Interviewer: The target is a nitroreductase family deazaflavin-dependent oxidoreductase from the Terrabacteria group.

Target sequence: MKVEIPPKGTRGAGMPPMPSWLMRGGLSIFMGALRLSGGRMKMGGVPLLILTTVGARSGHTRKVPLTWFPDNPAAADRWLVVASLAGAPNHPNWFYNLAHNPDKVWIEVGRRTLKVRPQTLNGAEREEAYRRVVAAYPGYGGYEQTTDRLIPVVRLIAE

Starting minibinder sequence: MEPKTMKEAFLYAVDNNMSPEEIAEKFGKTLADDQLIMVMVFAIVAKGNPAAREAFEEMAEKSDSSPEGRQETGLLFLEMLAYYDDKRN

Predicted starting complex, target first:
């Protein structure tokens, strides 16, 4: 399976400057709390998962927490995630990782750890999905106005 | 006197150099889970970094102001976590 990578943008938001090593410590705290909650912790009322990908160059595993959204129709074996990176001009590295290593993708969701297959949504399907994302979490609407890149919406399908 | 909002809890935690465990114990029944975890992370990151402290204080105030502000703050927080992990790839 191949995941195509759309062009990066020419404009977008910068992230507030923070000490990256301290933010990585913060990530560890966040991941611990999410796991202790049995995956029930939500951010702003939206559920979370932990995505594991393999670095395109490094070969190292990377874990990031993401909001997820139901597919249409909703199904217990599918999750949508959004490669928004706060409206930055580049795609998040986890999207590049899953595009280069699409057979090495896992999620932790609830108390389940699953291997998944990624599928990027295109055309009208992507547009409909993004509208539903914005309806559930309006901040995503601002990201589309901040960057000129097409923000990928990725379906993760349990194997 | 007792901190009741996310902003008050954050400032208290920074000013008293609280650990994540102490923050969870003191504020675990006061704050919603997503706000609590943000305070735990923000207090660590803000140590010795006045610009981070100011930014997180503003984020906490926004989170306290409305349900929409809470959602916006939570989304930005997740994007920051992902962004700074991305710096290693």

Designer: All structures here, and all judgments of whether binding rises, falls or holds, are computed rather than measured.

Interviewer: In the model, does p.Ile37Leu/p.Leu76Tyr tighten or loosen the complex?

Designer: Neither; the modelled complex is about as tight, so the starting design remains the parent, the best design so far. In binder helix 3, Leu37 meets the same target residues as isoleucine: Ile29, Phe30, Ala33 and Met41. In helix 5, Tyr76 rests against target Met15 and Ala86, where leucine made little contact. However, binder Gln71 loses hydrogen bonds to target Gly44 and Tyr137, which may offset the added packing.

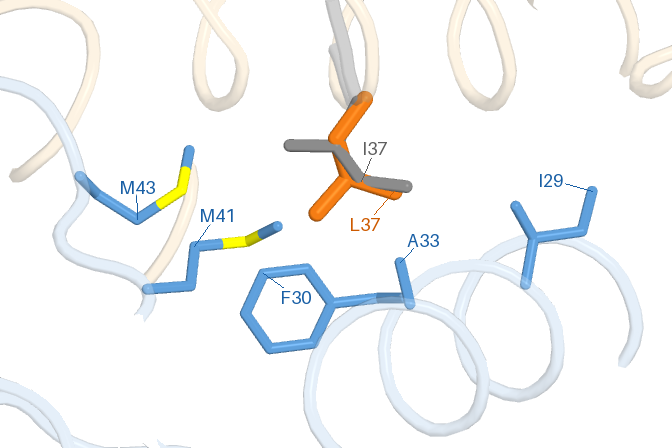
The p.Ile37Leu site, with the old side chain gray, the new one orange, and target Ile29, Phe30, Ala33 and Met41 blue. Throughout, dashed lines are the polar contacts of just the one model drawn; only those that persist from model to model count as bonds in the text.

Interviewer: Does p.Ile37Ser/p.Leu81Ile render the binder less effective?

Designer: No, it is predicted to be about equally effective, and the parent stays. The small, polar Ser37 keeps target Phe30 and Met41 but gives up Ile29 and Ala33. In helix 5, Ile81 retains target Leu27 and Phe30 and trades Met23 for Pro65. This suggests that binder position 37 can do without bulk.

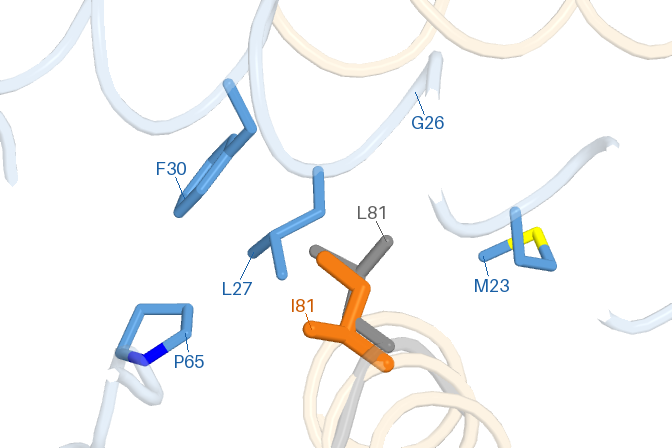
The p.Leu81Ile mutation beside target Met23, Leu27, Phe30 and Pro65.

Interviewer: Does p.Gly74Leu improve complementarity at the interface?

Designer: No, predicted binding is essentially unchanged, so glycine stays. This helix 5 position hardly reaches the target until leucine brings it against target Met43 and Val46. Binder Asp34 and Gln71 then lose their hydrogen bonds to the target's Gly44 backbone while binder Asp33 gains one, so gains and losses may cancel.

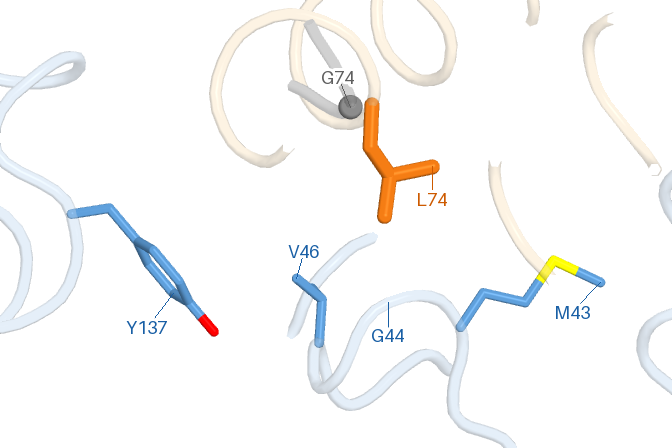
The p.Gly74Leu mutation with target Met43, Gly44, Val46 and Tyr137.

Interviewer: Is the p.Glu79Asp variant a stronger or weaker binder than the parent?

Designer: Stronger, by prediction, and it becomes the parent. In helix 5, glutamate hydrogen-bonds to target Ser84 and the backbone of Leu85. Aspartate, with the same charge and one less methylene, bonds to the backbones of both Leu85 and Ala86. The shorter, less flexible side chain plausibly suits this target loop better.

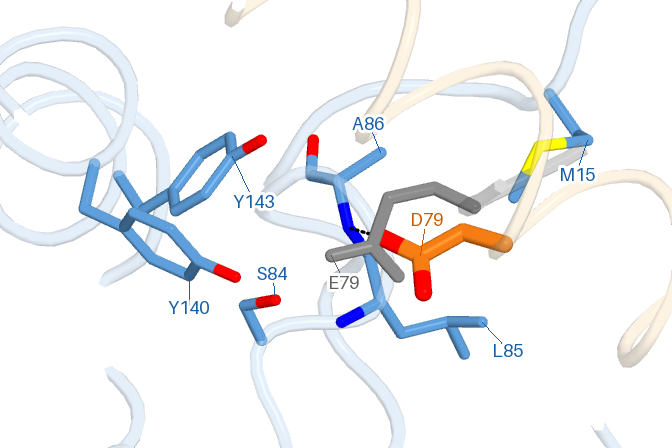
The p.Glu79Asp mutation near target Ser84, Leu85 and Ala86.

Interviewer: Describe how the p.Tyr84Gln variant binds compared with the parent.

Designer: It binds more weakly in the model and is set aside. Tyr84, in binder helix 5, lies against target Met15, Met18, Ser20 and Met23 and hydrogen-bonds to the backbones of Pro16 and Met18. Glutamine keeps only the packing with Ser20 and Met23. Methionines pair well with aromatic rings, so polarity alone is probably a poor substitute.

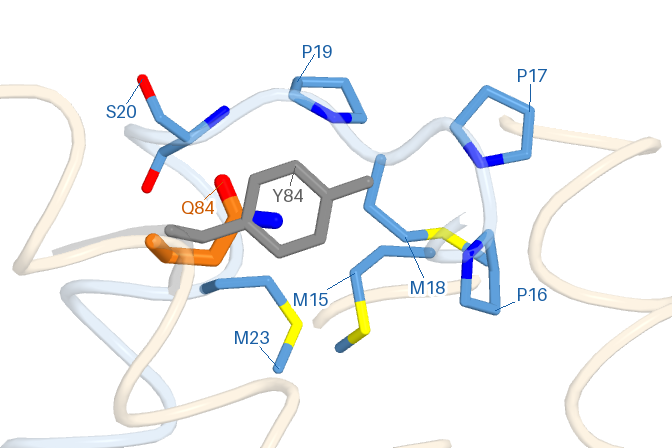
The p.Tyr84Gln mutation among target Met15, Pro16, Met18, Ser20 and Met23.

Interviewer: Does p.Asp34Leu reduce how well the binder holds onto the target?

Designer: Yes, the predicted hold is reduced, so aspartate stays. Asp34, in binder helix 3, touches target Met43 and hydrogen-bonds to the Gly44 backbone. Leucine keeps Met43 and adds target Phe30, but its side chain cannot hydrogen-bond. The extra hydrophobic contact apparently fails to replace that polar anchor.

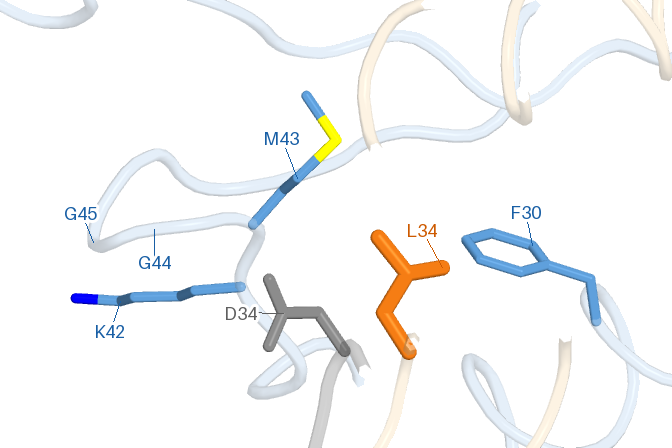
The p.Asp34Leu mutation beside target Phe30, Met43 and Gly44.

Interviewer: Does p.Ile44Val/p.Leu81Val tighten or loosen the modelled complex?

Designer: It loosens the modelled complex, and neither mutation is kept. In helix 3, Ile44 rests on target Ile29, which valine only grazes. Binder Val81 keeps target Met23 and Leu27 but exchanges Phe30 for Pro65. Both side chains shrink, so thinner hydrophobic packing is a likely cause, though this step cannot apportion the blame.

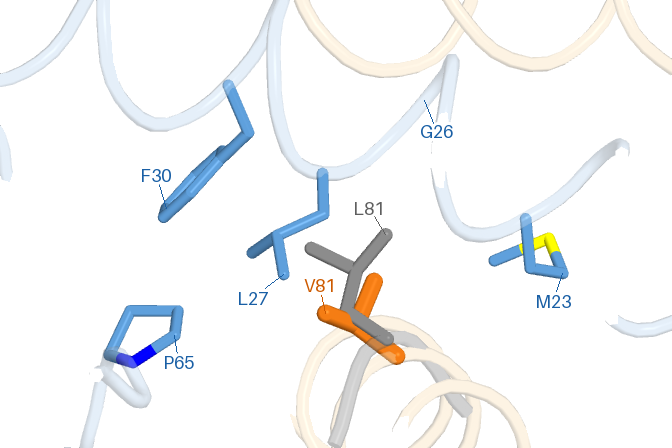
The p.Leu81Val mutation with target Met23, Leu27, Phe30 and Pro65.

Interviewer: Does p.Ile44Phe/p.Asp85Ala make the binder less effective?

Designer: No, it is predicted to be more effective, and both mutations enter the parent. Phe44 extends from target Ile29 to Leu22 and Gly25, where glycine leaves room for a ring against the target helix. In binder helix 5, Asp85 lay against target Leu27, whereas alanine makes little contact. Broader packing, removal of a charge beside a hydrophobic residue, or both could be responsible.

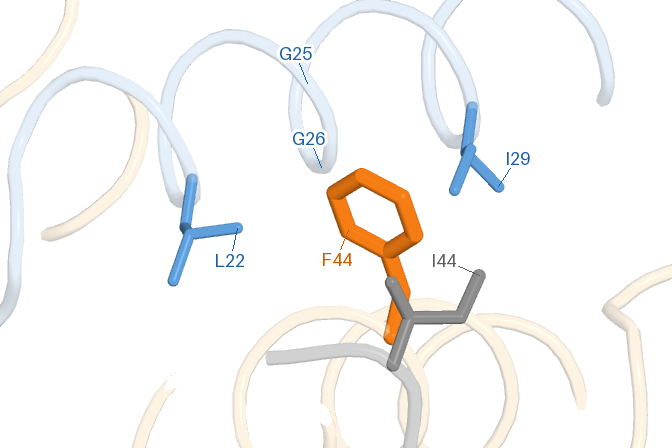
The p.Ile44Phe mutation near target Leu22, Gly25, Gly26 and Ile29.

Interviewer: Does p.Ile37Ala improve complementarity with the target?

Designer: Yes, computed binding improves, and alanine is carried forward. It keeps target Phe30 and Met41 while releasing Ile29 and Ala33. Nearby, binder Asp33 now meets target Met41, and binder Val41 meets target Phe30. A small residue may let helix 3 settle better. Serine gave no gain, but it is more polar, favors helices less, and came with another mutation in an earlier parent.

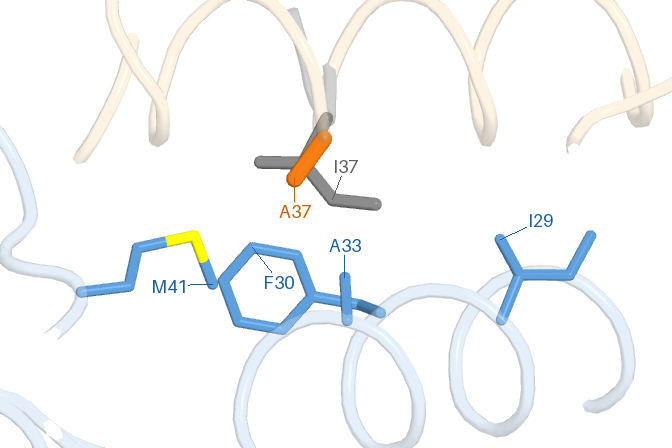
The p.Ile37Ala mutation among target Ile29, Phe30, Ala33 and Met41.

Interviewer: Is the p.Leu78Phe variant stronger or weaker than the parent?

Designer: Weaker, in the prediction, so leucine stays. Leu78, in binder helix 5, sits among target Phe30, Met43, Leu48 and Pro65. Phenylalanine keeps these and also reaches Leu66 and Thr67. Yet binder Met80 loses target Met15 and Pro16, and binder Gln71 loses its hydrogen bond to target Tyr137. The larger ring may shift the helix.

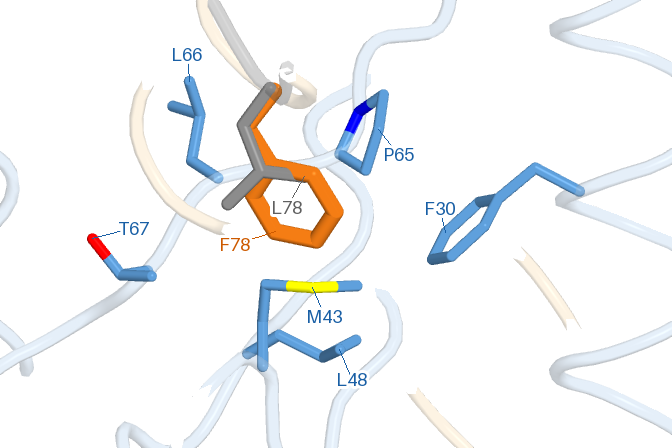
The p.Leu78Phe mutation with target Phe30, Met43, Leu48, Pro65, Leu66 and Thr67.

Interviewer: How does the p.Gly74Ile/p.Tyr83Trp variant bind compared with the parent?

Designer: It is expected to bind more weakly and is dropped. In helix 5, Trp83 touches target Met15 and Leu85 just as tyrosine does. Binder Ile74 gains target Met43, while binder Gln71 exchanges its hydrogen bonds to target Gly44 and Tyr137 for one to Gly139. Those same bonds disappeared with Leu74 at no clear cost, so the contacts do not settle which mutation hurts.

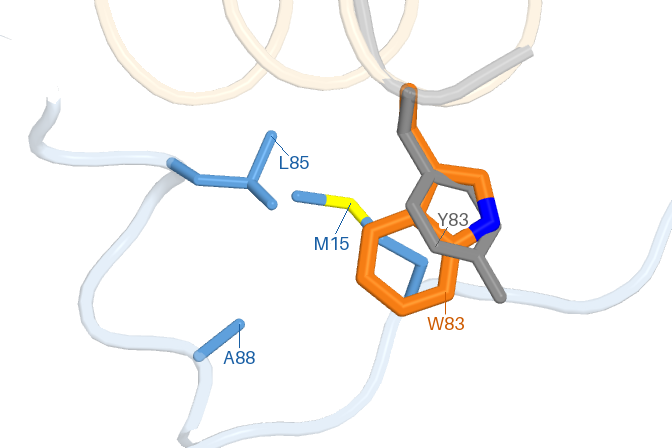
The p.Tyr83Trp mutation beside target Met15, Leu85 and Ala88.

Interviewer: Does p.Ala52Phe reduce the binder's hold on the target?

Designer: Yes, the modelled hold weakens, and alanine is retained. Ala52, in binder helix 4, touches target Met18. Phenylalanine adds target Pro16, but binder Val45 and Asn49 lose target Met23 and Pro19, respectively. The ring may wedge against this target loop at its neighbors' expense.

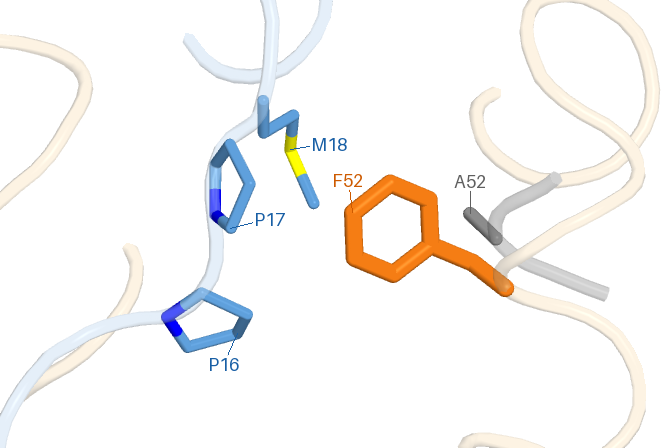
The p.Ala52Phe mutation near target Pro16, Pro17 and Met18.

Interviewer: In the model, does p.Arg70Glu tighten or loosen the complex?

Designer: Neither; modelled binding is about the same, and the parent stands. Arg70, in binder helix 5, only brushes target Gly44, and glutamate has no lasting target contact. The position seems too peripheral for charge reversal to matter.

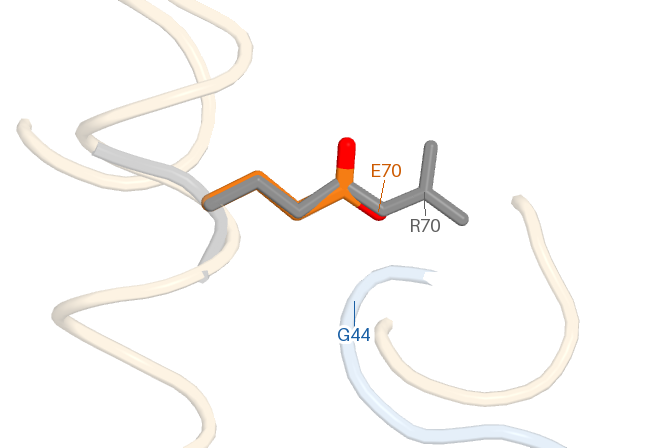
The p.Arg70Glu mutation with target Gly44.

Interviewer: Does p.Leu78Trp render the binder less effective?

Designer: Yes, far less effective by prediction, so leucine stays. Like phenylalanine, tryptophan reaches target Leu66 and Thr67, but it also loses Phe30. Binder helix 3 suffers too: Asp34 loses its bond to target Gly44, and binder Val41 and Val45 part from target Gly26 and Met23. The penalty grows with ring size, suggesting a pocket that leucine already fills.

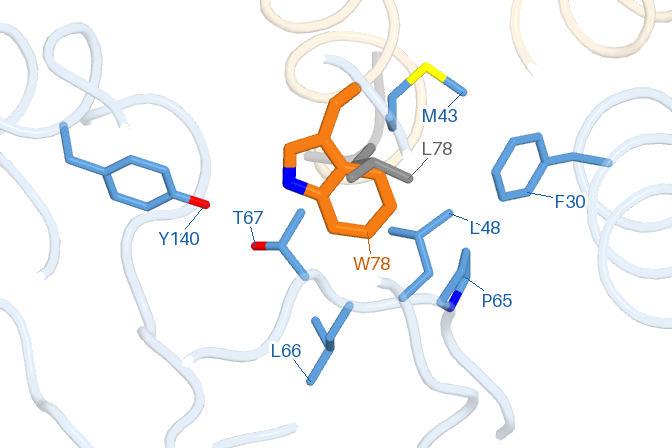
The p.Leu78Trp mutation among target Phe30, Met43, Leu48, Pro65, Leu66 and Thr67.

Interviewer: Does p.Tyr83Phe improve the fit at the interface?

Designer: No, predicted binding holds level, and tyrosine is kept. Either ring lies against target Met15 and Leu85, so the hydroxyl appears to contribute little.

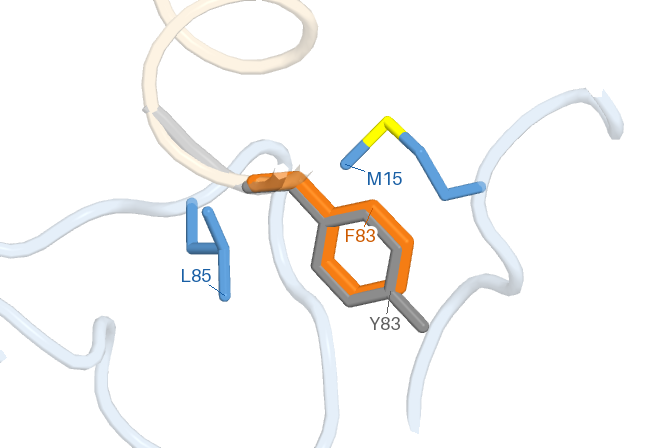
The p.Tyr83Phe mutation beside target Met15 and Leu85.

Interviewer: Is the p.Arg88Asn variant a stronger or weaker binder than the parent?

Designer: Neither; it is computed to be about on par and is not adopted. In the binder's tail, arginine skims target Ser20 and Ser58, and asparagine skims Arg57 and Asn93. Binder Asp86 gains a backbone hydrogen bond to target Asn93, without evident benefit.

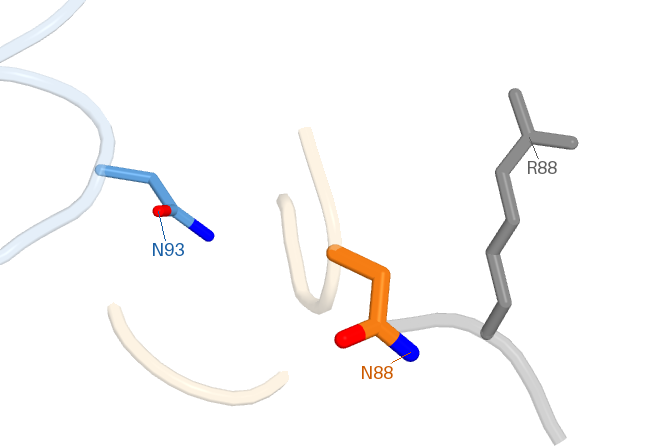
The p.Arg88Asn mutation near target Asn93, with the old binder laid onto the new pose.

Interviewer: Describe how the p.Leu75Phe variant binds relative to the parent.

Designer: In the model it binds much as the parent does, so leucine remains. Leu75, in binder helix 5, contacts target Tyr137, Tyr140 and Tyr143. Phenylalanine keeps Tyr140 and swaps the others for Val46, Thr67 and Gly139, apparently an even trade.

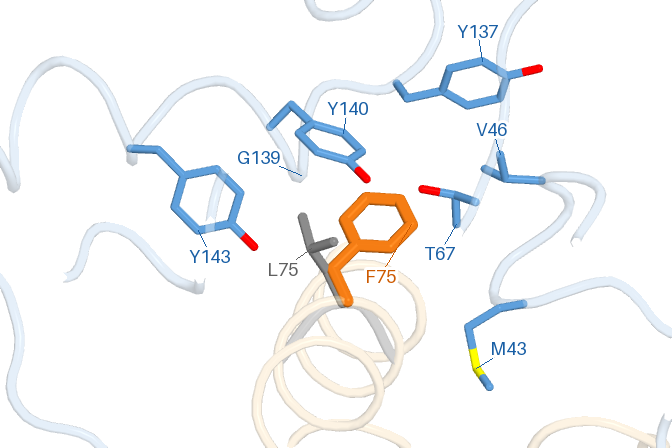
The p.Leu75Phe mutation with target Val46, Thr67, Tyr137, Gly139, Tyr140 and Tyr143.

Interviewer: Does p.Lys87Arg reduce how well the binder holds on?

Designer: No, the predicted hold is essentially unaffected, and lysine stays. This tail residue hydrogen-bonds through its backbone to target Ser20 and Arg24, and with arginine the Arg24 bond remains. A charge-preserving swap probably matters little where the backbone makes the contact.

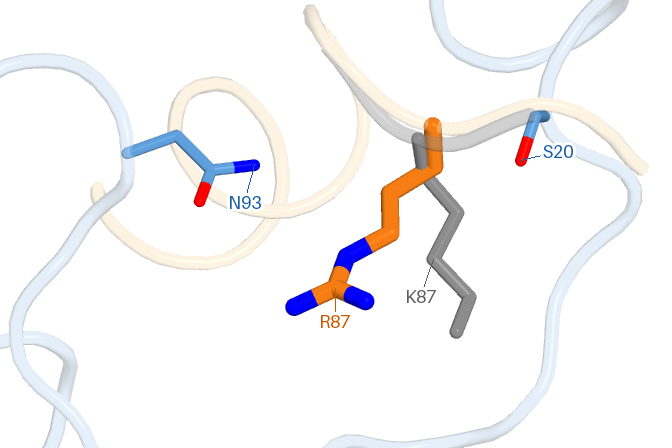
The p.Lys87Arg mutation near target Ser20 and Asn93.

Interviewer: Which design is best overall?

Designer: The one carrying p.Ile37Ala/p.Ile44Phe/p.Glu79Asp/p.Asp85Ala. It is predicted to bind far better than the start, with a confidently modelled interface.

Its sequence: MEPKTMKEAFLYAVDNNMSPEEIAEKFGKTLADDQLAMVMVFAFVAKGNPAAREAFEEMAEKSDSSPEGRQETGLLFLDMLAYYADKRN

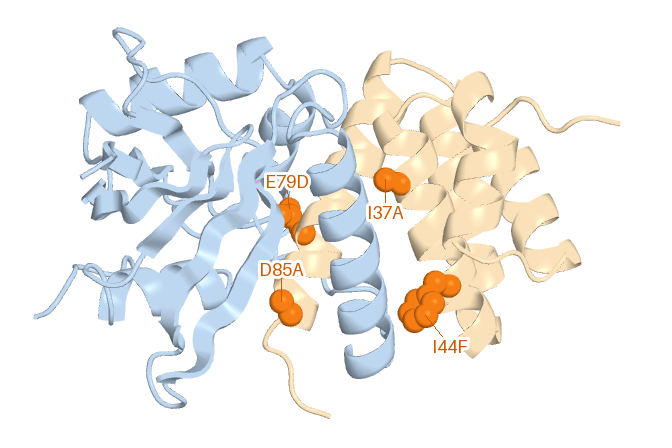
The whole final complex, with the target pale blue, the binder pale orange, and side chains that differ from the start as orange spheres.

Interviewer: What does this target want from a binder?

Designer: The predictions favor a hydrophobic face on binder helices 3 and 5, anchored by hydrogen bonds to the backbone of target loops. The anchors are Asp34 for target Gly44, Asp79 for target Leu85 and Ala86, and Tyr84 for the target's methionine-rich stretch around Met18.

For packing, they favor leucine at binder position 78 and the small alanine at 37 and 52. Phenylalanine at 44 and alanine at 85 are supported as a pair. Positions 75 and 83 tolerate phenylalanine, and the swaps at 70, 87 and 88 make little difference.

The predictions argue against aromatic rings at 78 or 52, removing the hydrogen bonds at 34 or 84, shrinking 44 and 81 together, and combining isoleucine at 74 with tryptophan at 83. They favor side chains sized to their sites, since a residue that touches more of the target can cost its neighbors their contacts.